A phenylalanine juts from a helix of DSY1969, a nucleotide-binding protein from Desulfitobacterium hafniense, offering a greasy ring among charged neighbours. This protein is the target, and the binder is a helical minibinder of 84 residues. Every structure and outcome here comes from computational prediction, not measurement.

The target sequence is: MAKDSSFDIVSKVEMQEVINAVHQAQKEIEQRFDFKNSKSSLELQDEKIILVSDDDFKLRNVIDILESKLVKRQVSLKALEYGKVQPAAGDTVRQEVKLVQGISQDKGKEINKLIKDSKIKVSSSIQGDQVRVTGKNKDDLQEVIALLRKQDLGIDLQFINYR

The starting binder sequence is: MSEKERIAERYARELIEVLERYPIEDESYNEARFKELRKAKRKFKRRLRRLGVSEEEIQALFLEANAILYREHPEYLRRREREQ

Modelled complex:
Amino acid sequence: MAKDSSFDIVSKVEMQEVINAVHQAQKEIEQRFDFKNSKSSLELQDEKIILVSDDDFKLRNVIDILESKLVKRQVSLKALEYGKVQPAAGDTVRQEVKLVQGISQDKGKEINKLIKDSKIKVSSSIQGDQVRVTGKNKDDLQEVIALLRKQDLGIDLQFINYR
Amino acid sequence: MSEKERIAERYARELIEVLERYPIEDESYNEARFKELRKAKRKFKRRLRRLGVSEEEIQALFLEANAILYREHPEYLRRREREQ
């Protein structure tokens, strides 16, 4: 019997690339003259990047460096969730940046509803932190991808594991 | 208005003056802007310490001065902060 075609919808953050980007940003801050005498730093802790700087405006300079390194390493800035800037010790400010990994159950349900409402002849299911799409016609699968690329879901989607 | 509150208001005005002279968007001013903002913050804290203001109250006055800045110049808030 012929098997259906399928692909997976994921929102994957390559954490080794984030680690590398953070290290590159740290090195640039250490060497740049405009950071001399600054209390600027950043550190990756689990899936959060902790930013510290002297004030809100120097913190923006730190963010610019970090984002530049992430982009060069193909890490989507849509994966970043910026927390509120808070006062911190030593007359500094602190900000947490969360890396949003995988597709949440709520976002997976939203994707499934979009696919269902489209009337495209496919089925979709949430499998952990990803969504699998299955159909008999490869053109229908490509139509689902085109549909999802048009949506602004607030997360970066990748379409992998084509069968 | 108390002297410590007057110091906080003066600090907020110094922040505004620095940001007008050294616009945030222009990276060529990063070093000059940082030096001037750091200088203004040090002067603000020194004046308050000389008055015997506690470190806890200095932090509160620092936050109050930043609130004045963002109230008068909301364009200096990042978009996400304005939406919260």

That ring is target Phe57, and binder residues Leu19, Ile24, Leu37 and Leu69 gather around it. Mutations are always in the binder, and each variant is compared with the parent, the best design so far.

Binder Leu37, in helix 2, rests against target Phe57, while binder Tyr70, in helix 3, hydrogen bonds to target Asp56. What effect do L37Q and Y70S together have on binding?

A very unfavourable one: predicted binding suffers badly, and the parent stays. No reliable bound arrangement emerges. Glutamine is a polar partner for a phenyl ring and serine is probably too short to reach the aspartate, but the two effects cannot be separated.

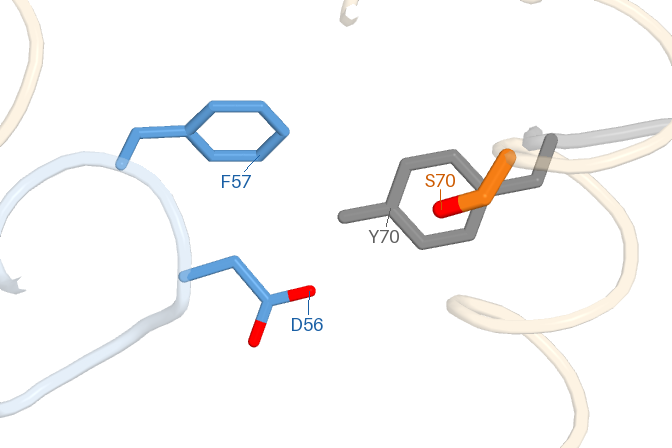
Y70S is overlaid on the parent's pose, with the old side chain gray, the new one orange, and target Asp56 and Phe57 blue. Only one of the repeated predictions is pictured each time, with dashes for its possible hydrogen bonds; the text follows the consensus of the predictions, so the two can differ.

Binder Lys43, in helix 2, has no lasting contact with the target, and binder Gln59, in helix 3, only grazes target Pro87. With K43R and Q59S, is binding tightened or loosened?

Tightened, by the look of the prediction, and this variant becomes the parent. Arg43 still has no regular partner, whereas Ser59 settles against Pro87. A smaller side chain may fit more easily beside that target strand, although neither mutation is tested alone.

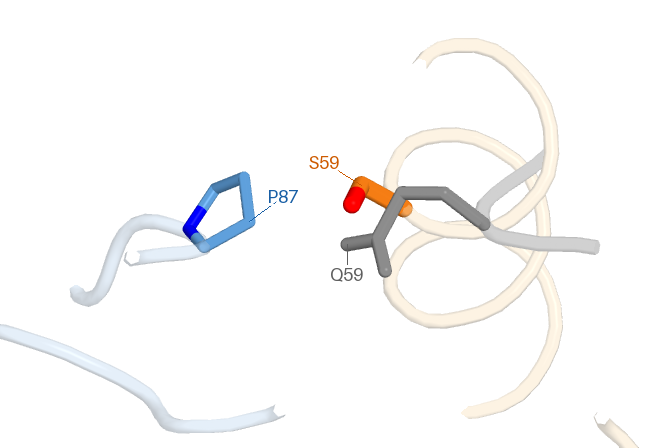
Q59S is shown beside target Pro87.

Binder Phe34, in helix 2, nestles among target Asn37, Ser38, Asp54 and Lys58. Is complex formation favoured or disfavoured by F34Q?

Strongly disfavoured in the model, so the parent is kept. The variant cannot be placed on the target with confidence. Although those target residues are polar, their backbones and side-chain carbons probably form a niche that a flat ring fills better than a flexible amide.

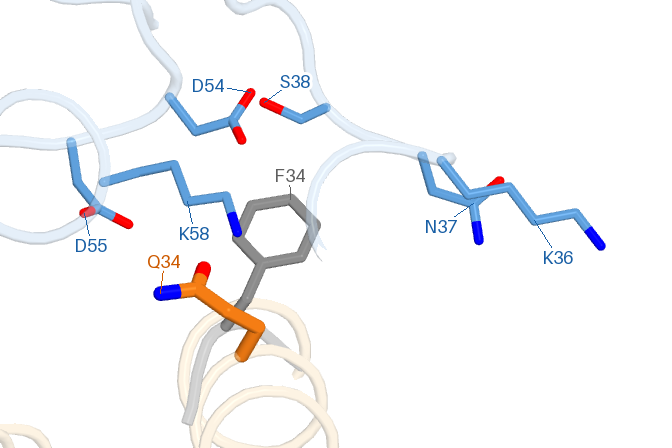
F34Q is shown among target Asn37, Ser38, Asp54 and Lys58.

Binder Lys45, in helix 2, lies against Asp91 in a target loop and forms a salt bridge with it. Is K45R likely to improve, impair or maintain binding?

It is predicted to improve binding, and it is carried forward. Arg45 makes the same packing contact and salt bridge, so the contacts alone do not explain the gain. Arginine's longer reach and broad guanidinium group may meet the carboxylate at a better angle.

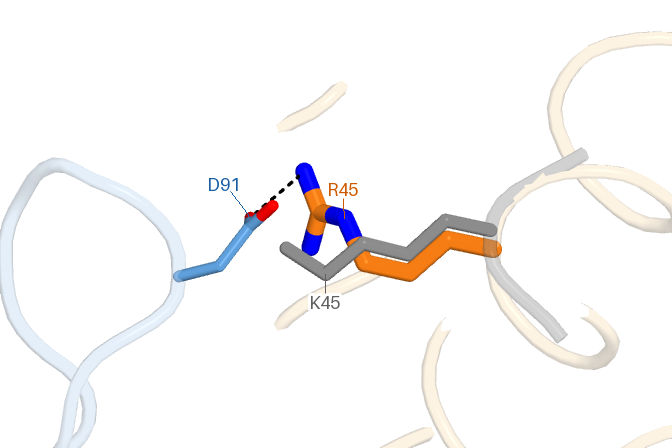
K45R is shown with target Asp91.

Binder Leu69, in helix 3, belongs to the cluster around target Phe57. Does the L69F variant outperform the parent at binding?

No, it is predicted to underperform by a wide margin and is set aside. Phe69 makes no consistent target contact. Binder Leu15 now touches Phe57, but binder Phe62 loses its packing against target Val93, and binder Tyr70 its hydrogen bond to target Asp56. The bulkier ring seems to disturb the surrounding fit, despite being hydrophobic.

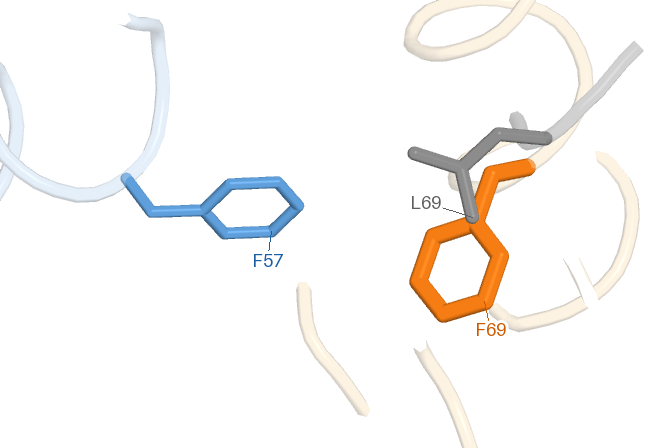
L69F is shown with target Phe57.

Binder Glu81, in helix 4, hydrogen bonds to Gln95 on a target strand. Which binds more strongly, the E81K variant or the parent?

The parent is predicted to bind more strongly, and it remains. Lys81 has no stable target contact. Glutamate can accept a hydrogen bond from the glutamine amide and lysine cannot, though the reversal of charge may matter more than that bond.

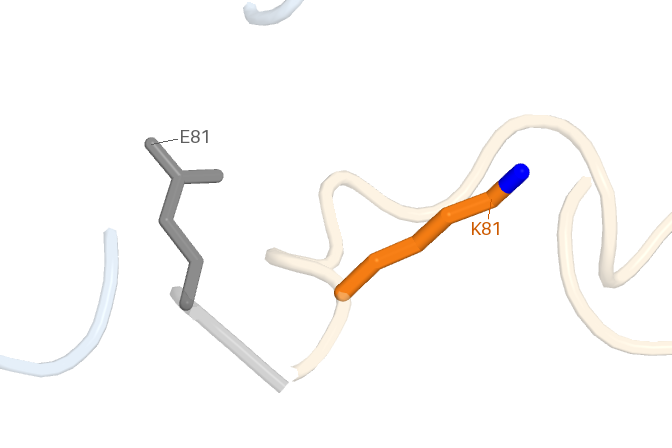
E81K is shown with the parent overlaid on the new pose and no target residue near enough to draw.

In the parent that now carries Arg45, binder Phe34 still sits among target Asn37, Ser38, Asp54 and Lys58. What effect does F34Q have in this background?

Again a very unfavourable one: computed binding falls steeply, and the mutation is dropped. No dependable complex is found, suggesting that the gain at binder position 45 cannot make up for losing the ring.

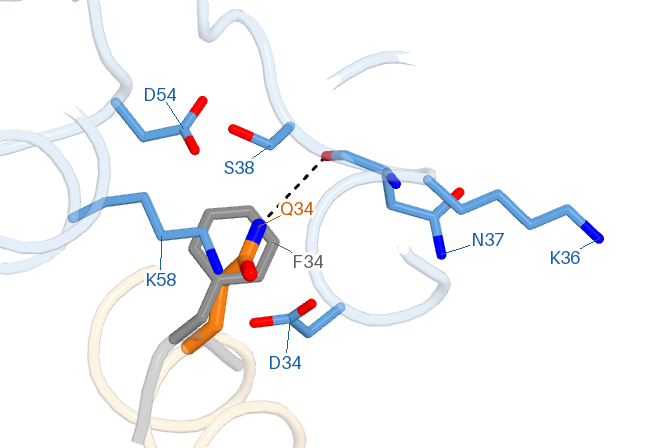
F34Q is shown with target Asp34, Asn37, Ser38, Asp54 and Lys58.

In the current parent's model, binder Ser59 only brushes target Pro87. With S59Y, is binding tightened or loosened?

Greatly loosened, according to the prediction, so serine stays. Tyr59 does lie against Pro87, but binder Glu27 now comes close to target Asp64, a like charge. The large ring may nudge the binder into a less comfortable position, at a cost that outweighs the local contact.

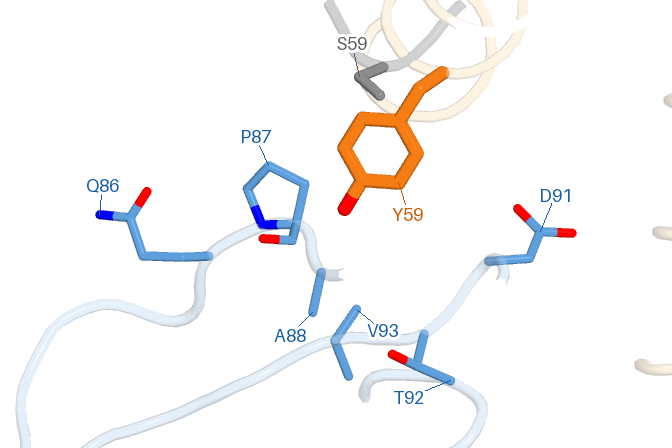
S59Y is shown with target Gln86, Pro87, Asp91 and Val93.

Binder Arg78, in the loop before helix 4, lies across target Arg60 and Ile63 and forms a salt bridge with target Glu67. Is complex formation favoured or disfavoured by R78W?

Disfavoured in the calculation, leaving the parent in place. Trp78 keeps the packing against Arg60 and Ile63 but loses the salt bridge. Arginine probably suits this spot because it supplies both a stalk for packing and a positive tip.

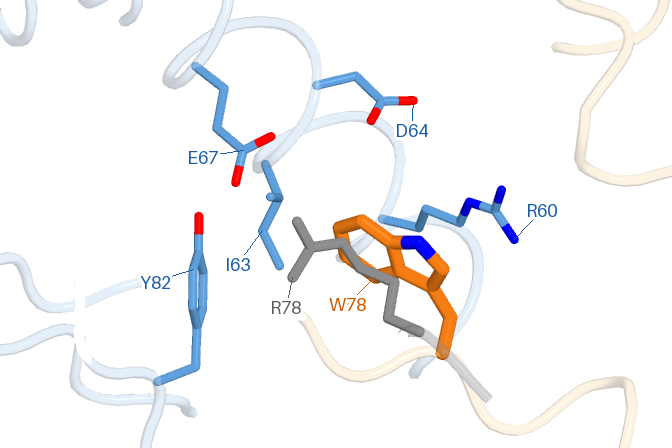
R78W is shown with target Arg60, Ile63 and Glu67.

The niche around binder Phe34 includes acidic target Asp54 as well as target Asn37, Ser38 and Lys58. Is F34K likely to improve, impair or maintain binding?

It is expected to impair binding severely and is not kept. The model finds no convincing placement for the binder. Lysine might in principle pair with Asp54, but like glutamine it lacks a flat face, and it would bring positive charge near Lys58.

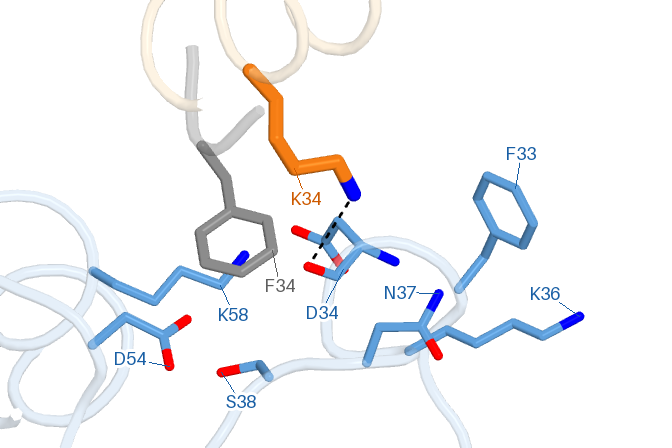
F34K is shown among target Asn37, Ser38, Asp54 and Lys58.

Binder Tyr76, in the loop after helix 3, hydrogen bonds through its backbone to target Arg60. Does the Y76E variant outperform the parent at binding?

No, its predicted binding is far poorer, and the parent stands. The binder shifts, leaving Glu76 without a steady partner. Binder Tyr70, Arg78 and Arg80 also lose their respective contacts with target Asp56, Arg60 and Tyr82. Glutamate has the same backbone atoms, so the tyrosine ring presumably helps hold this loop in shape.

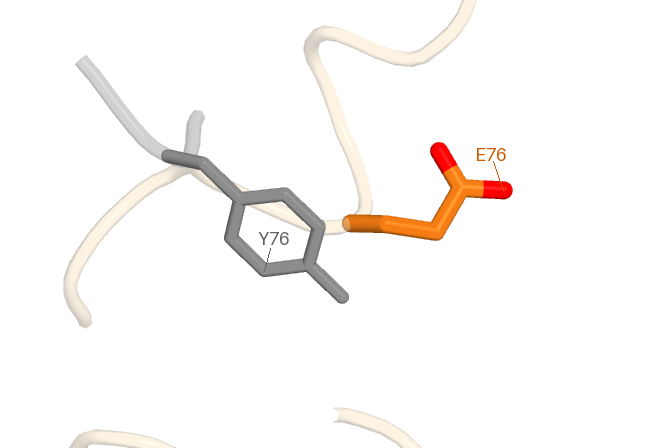
Y76E is shown with the parent overlaid on the new pose and no target residue within drawing range.

Binder Lys41, in helix 2, hydrogen bonds to the backbone of target Asp54 and Asp91 and leans on the latter. Binder Arg80, in helix 4, rests on target Tyr82. Which binds more strongly, the variant with K41H and R80Y or the parent?

The parent does in the prediction, and it is retained. The variant docks differently: His41 touches and hydrogen bonds to target Asp64, while Tyr80 meets target Asp54, Asp55 and Lys58, hydrogen bonding to Asp55. The original contacts may help set the binder's orientation, but neither mutation can be blamed alone.

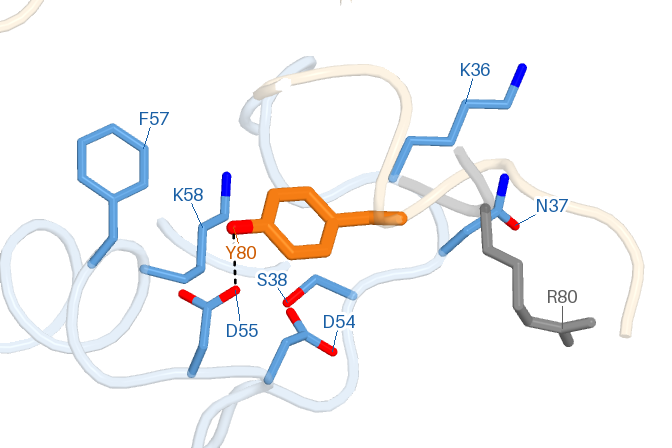
R80Y is shown near target Asp54, Asp55 and Lys58, with the parent overlaid on the new pose.

Binder Phe62, in helix 3, sits against Val93 on a target strand. What effect does F62Y have on binding?

A favourable one: modelled binding improves, and the variant becomes the parent. Tyr62 keeps the Val93 contact and adds hydrogen bonds to the backbone and side chain of target Asp56. The gain probably comes from placing a hydroxyl within reach of polar partners while preserving the ring's fit.

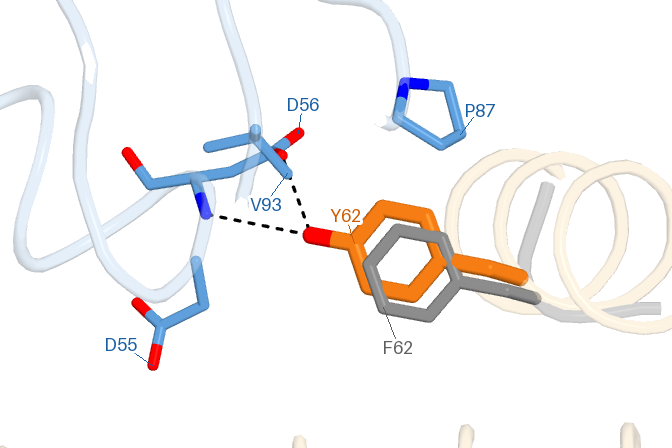
F62Y is shown with target Asp55, Asp56, Pro87 and Val93.

Binder Arg33, in helix 2, makes only glancing contact with target Asn61. With R33S, is binding tightened or loosened?

Much loosened, by the look of the model, so arginine is kept. No trustworthy bound pose results. So faint a contact does not explain so large a loss; the arginine may support the binder's own structure or its charge balance.

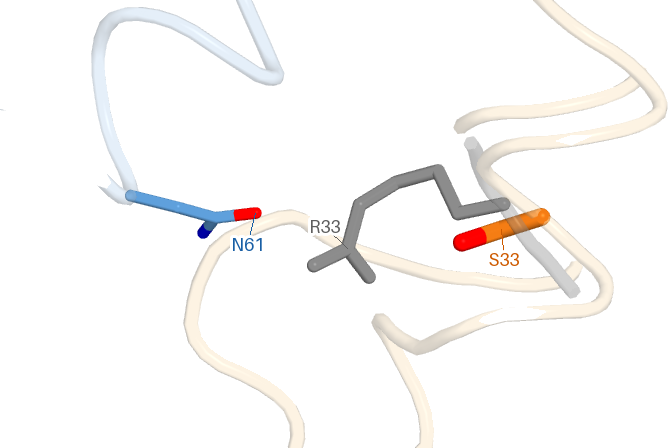
R33S is overlaid on the parent's pose beside target Asn61.

In the present parent, binder Glu81 only skims target Val85 and Gln95. Is complex formation favoured or disfavoured by E81D?

Neither; predicted formation is about the same, and the parent is unchanged. Asp81 has no persistent target contact, and binder Gln84 loses a hydrogen bond to the backbone of target Tyr82. Set beside E81K, this suggests that charge matters more here than direct contact, although the parents differ.

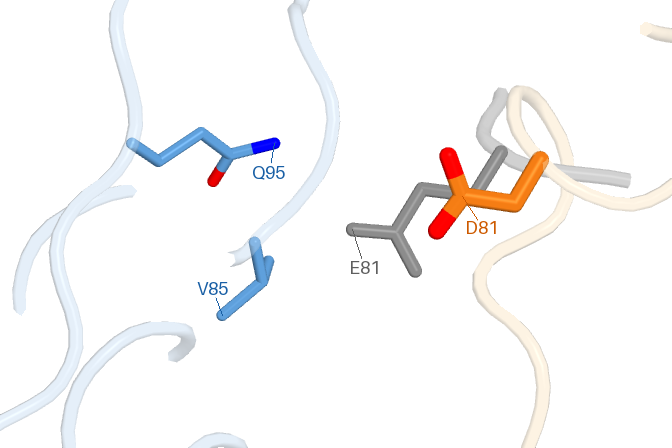
E81D is shown with target Val85 and Gln95.

Binder Phe34 still presses its ring against target Asn37, Ser38, Asp54 and Lys58. Is F34Y likely to improve, impair or maintain binding?

It is predicted to impair binding, though less drastically than glutamine or lysine, and phenylalanine stays. Tyr34 remains against Ser38, Asp54 and Lys58 but trades packing against Asn37 for a hydrogen bond to its backbone. That bond may not repay the cost of stripping water from the hydroxyl and fitting it into a snug niche.

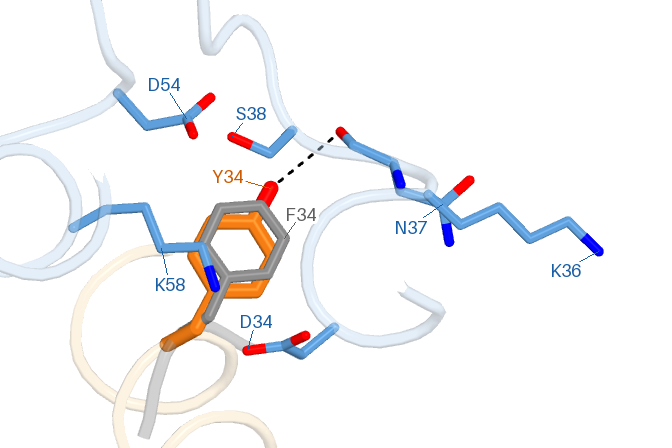
F34Y is shown among target Asn37, Ser38, Asp54 and Lys58.

The best design overall carries K43R, K45R, Q59S and F62Y. Its predicted binding is far better than that of the starting binder, and its interface is modelled with confidence.

Its sequence is: MSEKERIAERYARELIEVLERYPIEDESYNEARFKELRKAKRRFRRRLRRLGVSEEEISALYLEANAILYREHPEYLRRREREQ

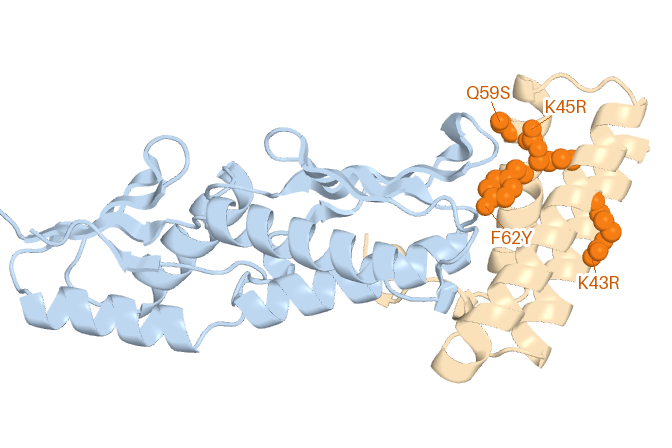
The whole complex shows the target in pale blue and the binder in pale orange, with side chains that differ from the start as orange spheres.

Against this target, the predictions favour aliphatic side chains at binder positions 19, 24, 37 and 69 around target Phe57, and phenylalanine at binder position 34 in the niche beside target Asn37 and Lys58. They favour tyrosines at binder positions 62 and 70, which pack with their rings while hydrogen bonding to target Asp56. Long positive side chains suit the target's acids, with binder Lys41 and Arg45 at target Asp91 and binder Arg78 at target Glu67. A small residue appears to suit binder position 59, beside target Pro87. Binder Arg33 and Tyr76 are worth keeping despite their modest direct contacts, and binder Arg80 extends the interface to target Tyr82.

The predictions disfavour aromatic bulk at binder positions 59 and 69, flexible polar residues or even an added hydroxyl at 34, loss of the positive charge at 78, and charge reversal at 81. They reward a new hydrogen bond where the existing packing survives alongside it.